Student: The target is an antibiotic biosynthesis monooxygenase from Polymorphobacter, possibly one domain of it, and the binder is a nanobody.
Target sequence: MIIIIARAEVDPEALEIVEAAMAKMMRATWEEPGCISYSMAVEDRERGIISVVERWEDEAAIKRHFAMPHMAIFNAAVAGHGRSMDAKMYDAANERALPA
Starting nanobody sequence: QVQLQESGGGLVQAGGSLRLSCTVSGRIPGYSALGWFRQAAGKGREFVAAMAWSGDDTYHTDSVKGRFTISKDSAKNTMYLQMNSLKPEDTAVYYCAHIVLVFTGGGYKLDINWGQGTQVTVSS

Modelled complex:
Amino acid sequence: MIIIIARAEVDPEALEIVEAAMAKMMRATWEEPGCISYSMAVEDRERGIISVVERWEDEAAIKRHFAMPHMAIFNAAVAGHGRSMDAKMYDAANERALPA
Amino acid sequence: QVQLQESGGGLVQAGGSLRLSCTVSGRIPGYSALGWFRQAAGKGREFVAAMAWSGDDTYHTDSVKGRFTISKDSAKNTMYLQMNSLKPEDTAVYYCAHIVLVFTGGGYKLDINWGQGTQVTVSS
Repeated sequence: MIIIIARAEVDPEALEIVEAAMAKMMRATWEEPGCISYSMAVEDRERGIISVVERWEDEAAIKRHFAMPHMAIFNAAVAGHGRSMDAKMYDAANERALPA
Repeated sequence: QVQLQESGGGLVQAGGSLRLSCTVSGRIPGYSALGWFRQAAGKGREFVAAMAWSGDDTYHTDSVKGRFTISKDSAKNTMYLQMNSLKPEDTAVYYCAHIVLVFTGGGYKLDINWGQGTQVTVSS
């Protein structure tokens, strides 16, 4: 299993447009083979901070995700509004319950 | 690298229609998006509509949904924006853009190539 943790900064005045695009992107991504979970949410509206957490079965699923039409559309919809992005991948195994 | 040329702008009365064209020279990767943006006088550039270059997926901003339709002719390497029921507030320079995700040094960014723009003026 692969976990992606990302944080993006966008122009706060563009959040209405960005949020609409995020919602459409998430709904399409949830239907992708190998997507375990996919979440984009506004963390800080005043600063334009978006938190992203993704879980994928394998790297092949992620590579297919980057080539999906809904990814291309999302990138176009947010083009020119992004200030920065940080994203990291982690190999994850042995999922456990929280300690008692 | 792609190069983009818009055409089809002009002066039209409110309620009228225009069709913008964006001809792309060079190879368009299948995972690219093509989009339309507009910039009214004294304002920033805003998103209007986009489509994935592969397939038929499209997206329109709410203010133009139902009035504007993005489409393509892959054989001509051309994207279109059909603009119906035009309003004076649609007056702007319209730009086409090619948007592609580029991976660099363990990260990624959007590579955006802009056209020169075409003026659309809607009179009352």
Residues are numbered sequentially along each chain.

Tutor: Every structure and binding effect discussed here is a computed prediction; none has been measured in a laboratory.

Student: The first variant carries p.Ala33Phe in CDR1, p.Ala52Ser and p.Asp57Glu in CDR2, and p.Tyr108Gln in CDR3. How does its affinity compare with the parent's, the parent being the starting design?

Tutor: Much lower predicted affinity, so the parent stays. In the parent, the binder's Ala33 rests on the target's Ala72, Ala52 on Pro69 and Ile73, Asp57 on Pro69, and Tyr108 on Met85. For the variant, the model finds no reliable arrangement, so its contacts can't be read. Phe is far larger than Ala, so crowding at position 33 is one plausible cause, but four changes arrive together and none can be singled out.

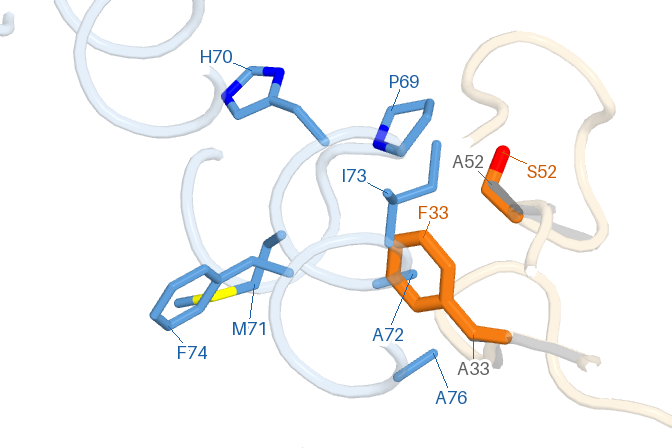
Close-up of p.Ala33Phe and p.Ala52Ser laid onto the earlier design's pose, with the old side chain gray, the new one orange and target residues such as Pro69, Ala72 and Ile73 in blue. Throughout, dashed lines are the polar contacts of just the one model drawn; some don't hold up in repeat predictions, and the text doesn't count them.

Student: Next, p.Gly106Thr alone, in CDR3. Does it outperform the parent?

Tutor: It probably does, by a plain margin in the predictions, and it becomes the new parent. The contacts don't explain why. Neither Gly106 nor Thr106 holds a steady contact with the target, and the binder's Tyr108 even loses its packing on the target's Met85.

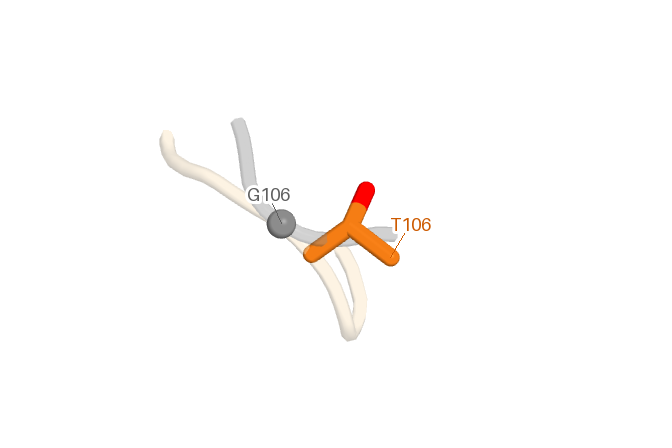
Close-up of p.Gly106Thr; no target residue is close enough to be drawn.

Student: Now p.Ile112Val, near the end of CDR3. Tighter, looser or the same?

Tutor: About the same, as predicted, and the parent is kept. Ile112 packs against the target's Ala79. Val is slightly shorter and only grazes it, while the binder's framework residue Phe37 loses its own contact with Ala79. Since the prediction hardly moves, I infer that this edge of the interface contributes little.

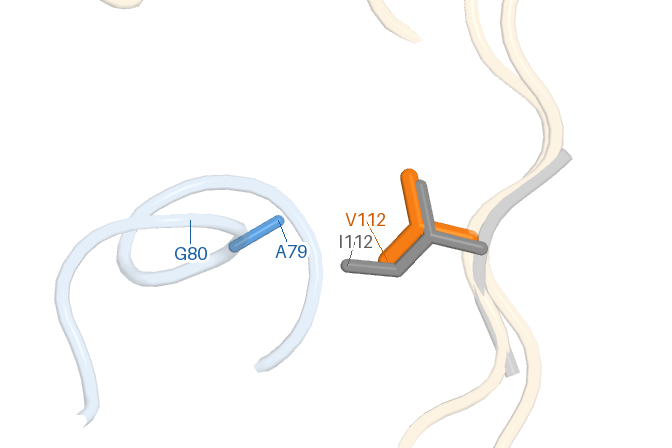
Close-up of p.Ile112Val, with the target's Ala79 and Gly80.

Student: Suppose p.Tyr31His, p.Asp57Asn, p.Ile99Gln and p.Tyr108Met are introduced together. What happens to binding?

Tutor: It would probably weaken a great deal, so the parent stands. There, Ile99 in CDR3 lies on the target's Asn75 and Ala76, Asp57 on Pro69 and Ile73, and Tyr108 on Phe66, while Tyr31 in CDR1 makes only marginal contact with Ala67 and Ala72. The variant gives no dependable model to compare. Putting polar Gln where greasy Ile met Ala76 is a likely cost, though the blame can't be divided among the four.

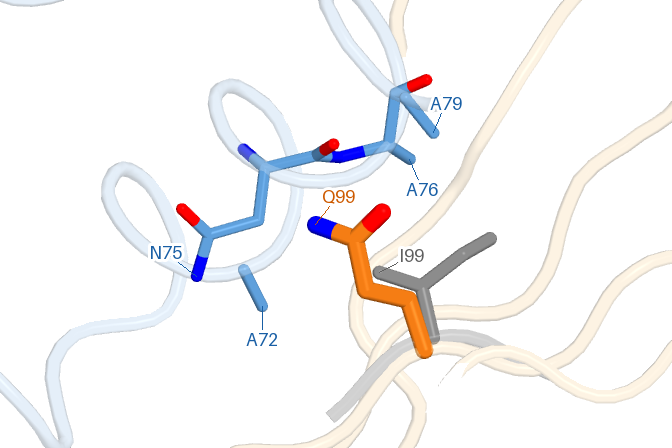
Close-up of p.Ile99Gln laid onto the earlier design's pose, with the target's Ala72, Asn75, Ala76 and Ala79.

Student: What about p.Leu110Tyr in CDR3, on its own? Higher or lower affinity?

Tutor: Lower predicted affinity, by a plain margin; the parent remains. That looks odd at first. Leu110 packs on the target's Asn75, whereas Tyr110 hydrogen-bonds to Asn75 and also packs on Val78 and Ala79. Yet Phe37 loses its contact with Ala79. My inference is that the bulkier ring gains its own contacts at the expense of the fit around it.

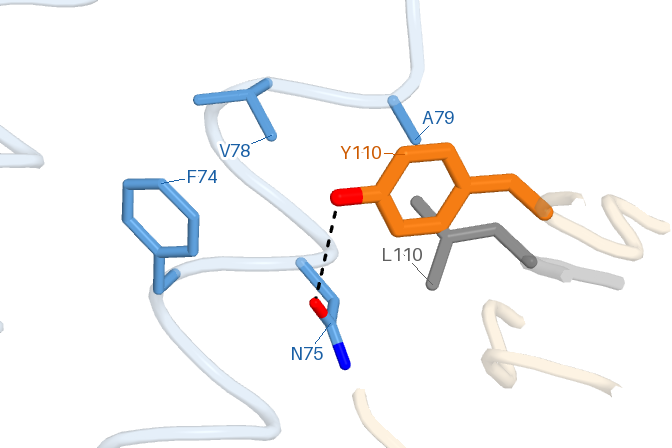
Close-up of p.Leu110Tyr, with the target's Phe74, Asn75, Val78 and Ala79.

Student: Then p.Gly55Ala in CDR2 with p.Ile99Val in CDR3. How does the pair fare?

Tutor: It probably outperforms the parent, and the predictions make it the new one. Gly55 has no steady contact, but Ala55 packs on the target's Pro69. Val99 keeps Ile99's contacts with Asn75 and Ala76 and adds Ala79. Small greasy side chains plausibly suit this surface of alanines and proline, but the pair was never split, so the credit is shared.

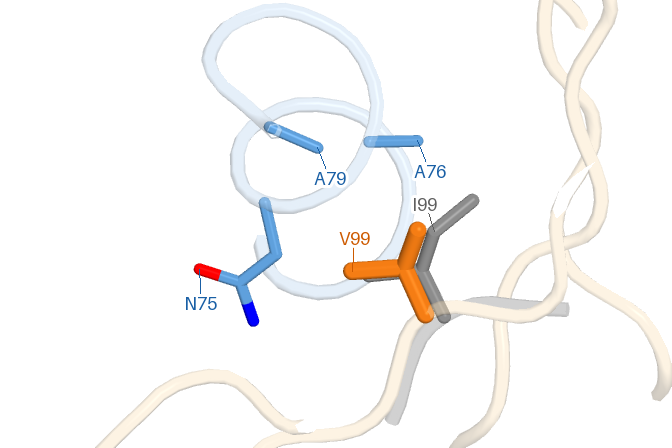
Close-up of p.Ile99Val, with the target's Asn75, Ala76 and Ala79.

Student: Try bigger side chains: p.Ala52Leu and p.Val99Leu. Tighter or looser?

Tutor: Much looser, by prediction, and the parent is unchanged. Ala52 was packed on the target's Pro69, and Val99 on Asn75, Ala76 and Ala79. With both replaced, no trustworthy arrangement emerges. Leu is larger than either residue, so crowding at one or both positions is a fair guess.

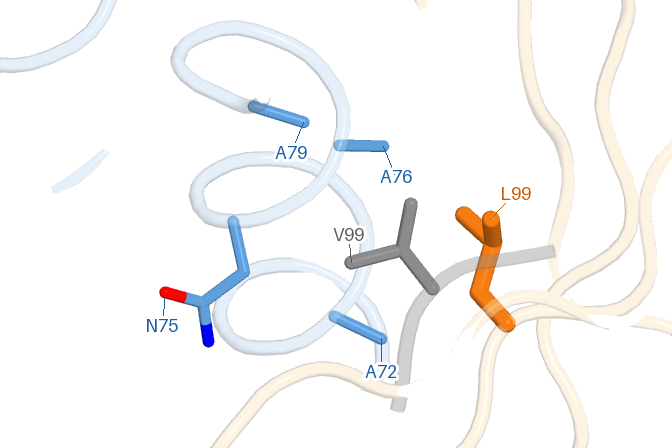
Close-up of p.Val99Leu laid near the target's Ala72, Asn75, Ala76 and Ala79.

Student: Tyr was one option at 110. Suppose p.Leu110Val is introduced instead?

Tutor: Binding would probably weaken severely, so Leu110 stays in the parent. Val110 still packs on the target's Asn75, and the binder's Phe103 even gains a contact with Phe66, so the contacts alone don't account for so large a drop. Val is shorter than Leu and may fill the space less well. Set beside the Tyr result, that suggests a position sensitive to size in both directions.

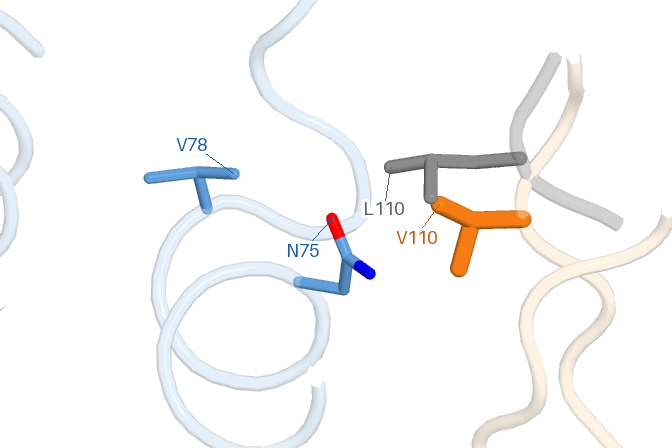
Close-up of p.Leu110Val, with the target's Asn75 and Val78.

Student: Now p.Pro29Ala, p.Tyr31Asn and p.Ser32Gly in CDR1, plus p.Gly107Thr in CDR3. What is the affinity relative to the parent?

Tutor: Higher predicted affinity, plainly so, and all four substitutions carry forward into the new parent. The direct contacts say little. Positions 29 and 107 don't steadily touch the target before or after, and 31 and 32 stay at its margin, near Ala72. The one gain is elsewhere, where the binder's Glu46 now packs on the target's Ile17. That may help, but it doesn't show which substitution matters.

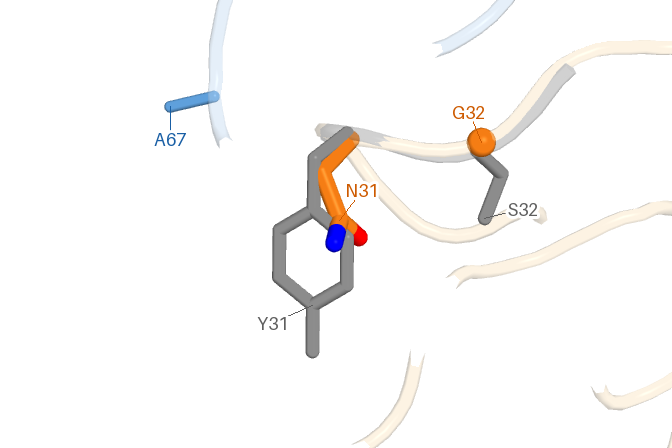
Close-up of p.Tyr31Asn and p.Ser32Gly, with the target's Ala67.

Student: And p.Trp53Val in CDR2, by itself?

Tutor: It probably matches the parent, which is therefore kept as it is. Neither Trp53 nor Val53 steadily touches the target, although neighboring Ala52 loses a contact with Ile73. A side chain that isn't engaged can plausibly be changed at little cost, even from a large aromatic to a small aliphatic.

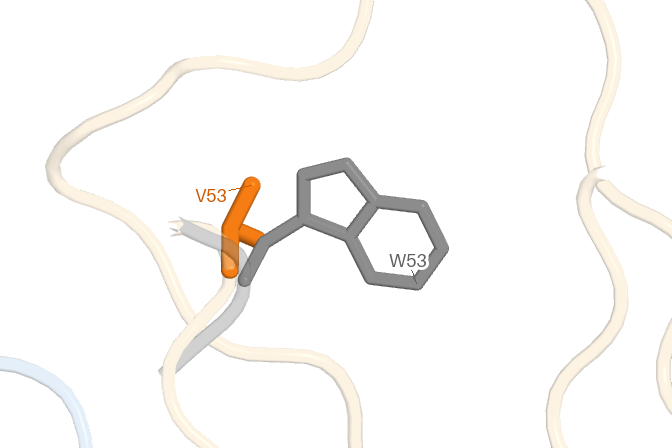
Close-up of p.Trp53Val; no target residue is close enough to be drawn.

Student: Next come p.Asp57Glu, p.Val100Ala, p.Thr104Arg and p.Ile112Val together. Your verdict?

Tutor: Looser, by a plain predicted margin, and the parent holds. Glu57 reaches further than Asp57, touching the target's His70 and Ile73 as well as Pro69, and Phe103 gains Phe66. Against that, Val112 only grazes Ala79 and Glu46 loses Ile17. Positions 100 and 104 have no steady contact either way. Because p.Ile112Val was nearly neutral alone in an earlier parent, the cost probably lies mostly elsewhere, but the contacts don't say where.

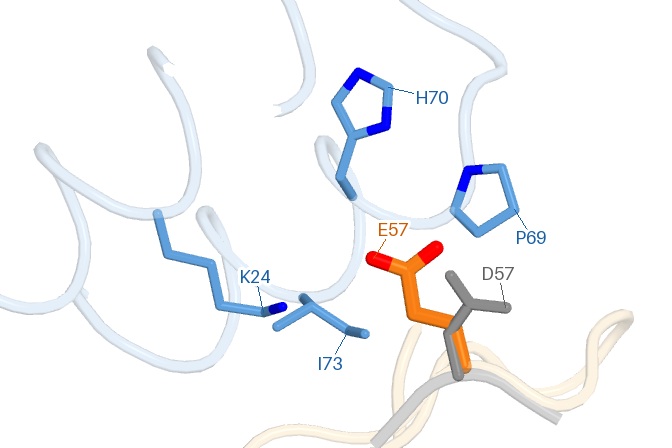
Close-up of p.Asp57Glu, with the target's Lys24, Pro69, His70 and Ile73.

Student: Suppose the parent takes p.Gly32Ile, p.Tyr108Ile, p.Leu110Asn and p.Ile112Val?

Tutor: Binding would likely weaken badly, so none is adopted. There are polar gains: the binder's Asn31 side chain hydrogen-bonds to the backbone of the target's Phe66 and Ala67, and Ile108 forms a backbone-to-backbone hydrogen bond with Met85. But Tyr108 and Leu101 no longer cover Phe66, Phe37 leaves Ala79, Glu46 leaves Ile17, and position 110 trades Asn75 for Ala79. I infer that the lost greasy packing outweighs the new hydrogen bonds.

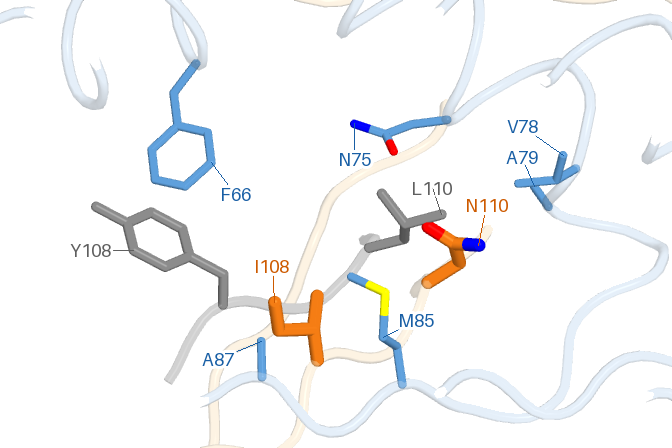
Close-up of p.Leu110Asn and p.Tyr108Ile, with target residues including Phe66, Asn75, Ala79 and Met85.

Student: A single change again: p.Ala50Glu, in CDR2. How does its affinity compare?

Tutor: Far lower than the parent's, in the predictions, and the parent stays. Ala50 sits at the edge of contact with the target's Ala76. With Glu there, the model no longer settles on a credible complex. A larger, charged side chain beside a greasy alanine surface is a likely reason, and here no other substitution shares the blame.

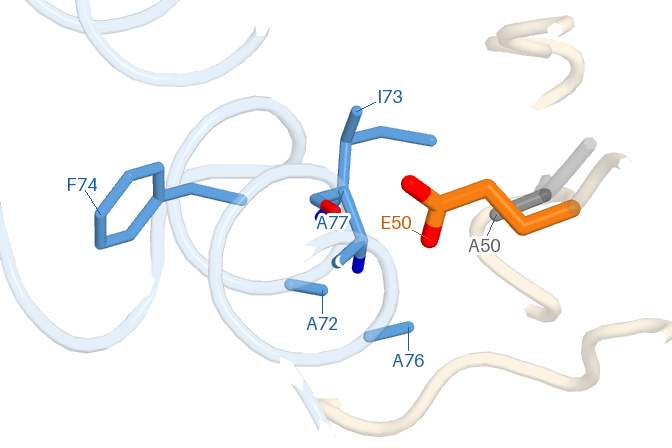
Close-up of p.Ala50Glu laid near the target's Ala72, Ile73, Ala76 and Ala77.

Student: Would p.Ala50Ile do better, combined with p.Thr58Gln, p.Leu101Asp and p.Leu110Asn?

Tutor: No, the combination probably underperforms the parent by a large margin and is dropped. In the parent, Leu101 packs on the target's Phe66 and Leu110 on Asn75, while Thr58 only skims Lys24 and Ile73. The variant has no arrangement firm enough to interpret. Swapping Leu for charged Asp opposite aromatic Phe66 is a plausible fault, but this variant can't isolate it, nor does it test Ile50 fairly.

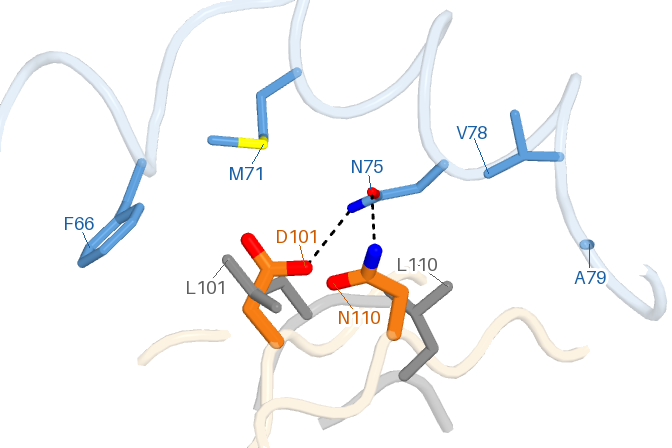
Close-up of p.Leu101Asp and p.Leu110Asn, with the target's Phe66, Met71, Asn75, Val78 and Ala79.

Student: Now three tryptophans and an arginine: p.Asn31Trp, p.Ala55Trp, p.Asp57Trp and p.Leu110Arg. Tighter or looser?

Tutor: Looser, plainly, according to the predictions; the parent is retained. Yet contact isn't lacking. Trp31 packs on the target's Ala67, Trp55 and Trp57 both stay on Pro69, and Arg110 hydrogen-bonds to Asn75 while packing on it and Val78. Perhaps so much added bulk costs more in fit than it earns in contact.

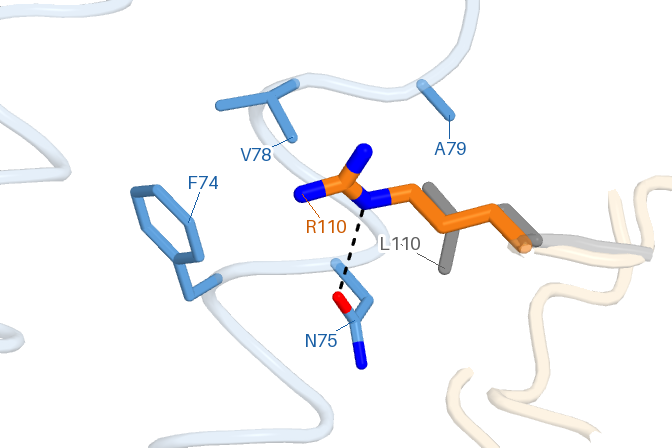
Close-up of p.Leu110Arg, with the target's Phe74, Asn75, Val78 and Ala79.

Student: Next, p.Ile28Pro in CDR1, p.Trp53Val in CDR2, and p.Leu101Pro with p.Phe103Ile in CDR3. What would happen?

Tutor: Binding would likely improve, by a plain margin, and all four enter the new parent. Leu101 had covered the target's Phe66; Pro101 only brushes Asn75, and Ile103 takes over Phe66. Thr106, already in the parent, now hydrogen-bonds to Asp86, pairs backbone to backbone with Ala87 and packs on Lys88. Phe47 loses Ile17 and Tyr108 loses Phe66. The new Thr106 contacts are a reasonable explanation, perhaps from a reshaped CDR3, but no single substitution earns the credit.

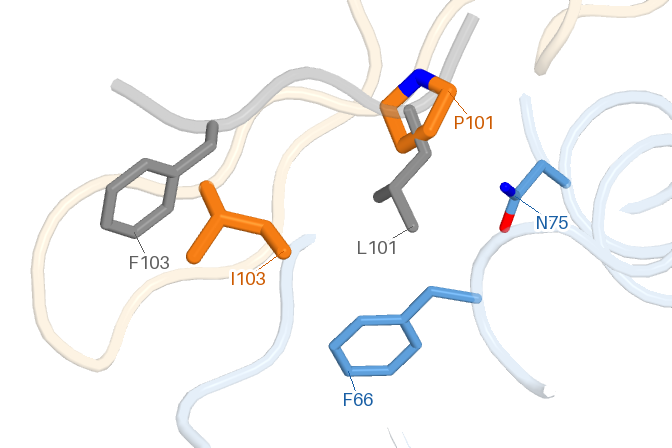
Close-up of p.Leu101Pro and p.Phe103Ile, with the target's Phe66 and Asn75.

Student: From that parent, take p.Tyr59Lys, p.Ile103Leu, p.Tyr108Trp and p.Ile112Val. Higher or lower affinity?

Tutor: Much lower, as predicted, so the parent stands. Tyr59 in CDR2 packs on the target's Ala21, Lys24, Ile73 and Ala77; Lys59 keeps only Ile73 and puts a positive charge near Lys24. Leu103 loses Phe66. Trp108 keeps Met85 and regains Phe66 but gives up Met71 and Asn75, including a hydrogen bond to Asn75. Repulsion between the two lysines is a likely contributor, among several.

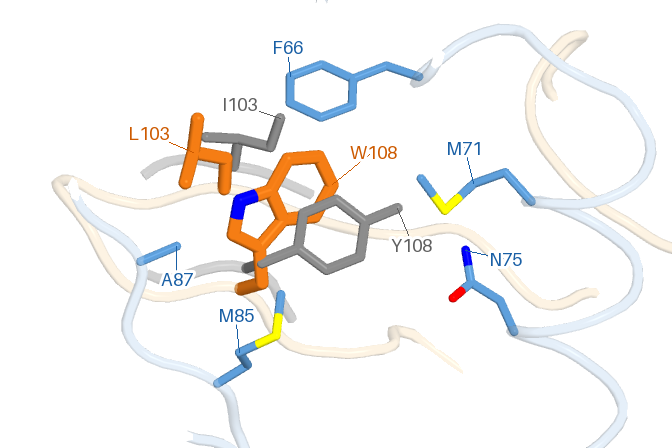
Close-up of p.Tyr108Trp and p.Ile103Leu, with the target's Phe66, Met71, Asn75, Met85 and Ala87.

Student: And p.Ala52Leu, p.Asp57Gly, p.Tyr59Lys and p.Tyr108Gly?

Tutor: It probably underperforms the parent, again by a large margin, and is not adopted. Leu52 gains the target's Ala72 and Ile73, but Gly57 and Ala55 both lose Pro69, Lys59 again sits near Lys24, and Gly108 keeps only the backbone hydrogen bond with Met85. Losing two tyrosine side chains plausibly removes more packing than Leu52 adds.

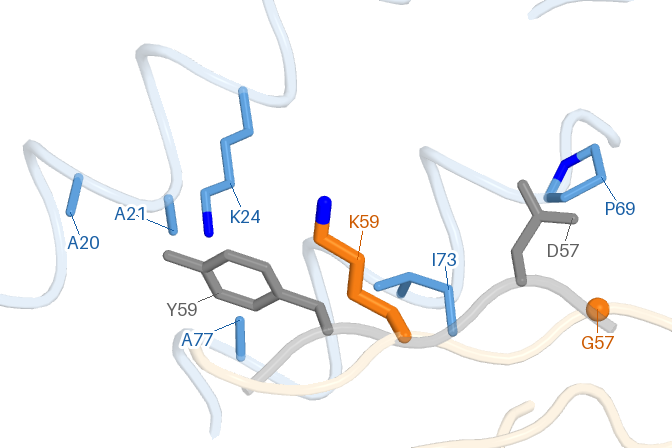
Close-up of p.Tyr59Lys and p.Asp57Gly, with the target's Ala21, Lys24, Pro69, Ile73 and Ala77.

Student: That was the last variant. Which design stands at the end?

Tutor: The parent from the p.Ile28Pro, p.Trp53Val, p.Leu101Pro and p.Phe103Ile variant, predicted to bind far better than the starting design.
Final nanobody sequence: QVQLQESGGGLVQAGGSLRLSCTVSGRPAGNGALGWFRQAAGKGREFVAAMAVSADDTYHTDSVKGRFTISKDSAKNTMYLQMNSLKPEDTAVYYCAHVVPVITGTTYKLDINWGQGTQVTVSS

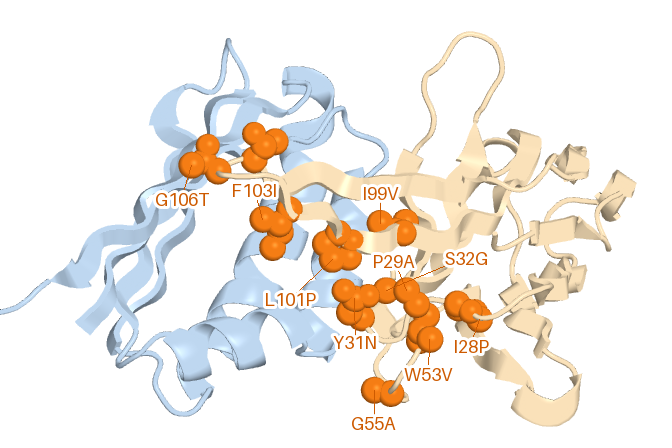
The whole final complex, with the target pale blue, the binder pale orange, and side chains that differ from the start as orange spheres.

Student: So what does this target want from a binder?

Tutor: The predictions favor a close, mostly greasy fit over the target's Pro69, Ala72, Ile73, Asn75, Ala76, Ala77 and Ala79. On the binder, keep position 50 small and uncharged: Glu alone is predicted to be very costly. Keep Leu at 110, since Tyr and Val each lose on their own, and Asn and Arg appear only in losing groups. Val at 99 and Ala at 55 look suitable, though they arrived together. Ala33 and Ala52 also fit as small residues, with larger replacements seen only in losing combinations.

Tyr59 and Tyr108 supply broad aromatic contact. Every group that replaces either one loses, though neither was tested alone, and Lys59 brings a like charge close to the target's Lys24. Asp57 also appears worth keeping, on similarly shared evidence. Thr106 is favored by itself, and in the final design it bonds with Asp86 and Ala87. Ile103 covers Phe66. Positions 53 and 112 are more forgiving: Val is roughly neutral at each when tried alone.

What to avoid is charge or excess bulk against the alanine-rich surface, and the assumption that more contacts mean tighter binding. Tyr110 gained contacts and was still predicted to be worse.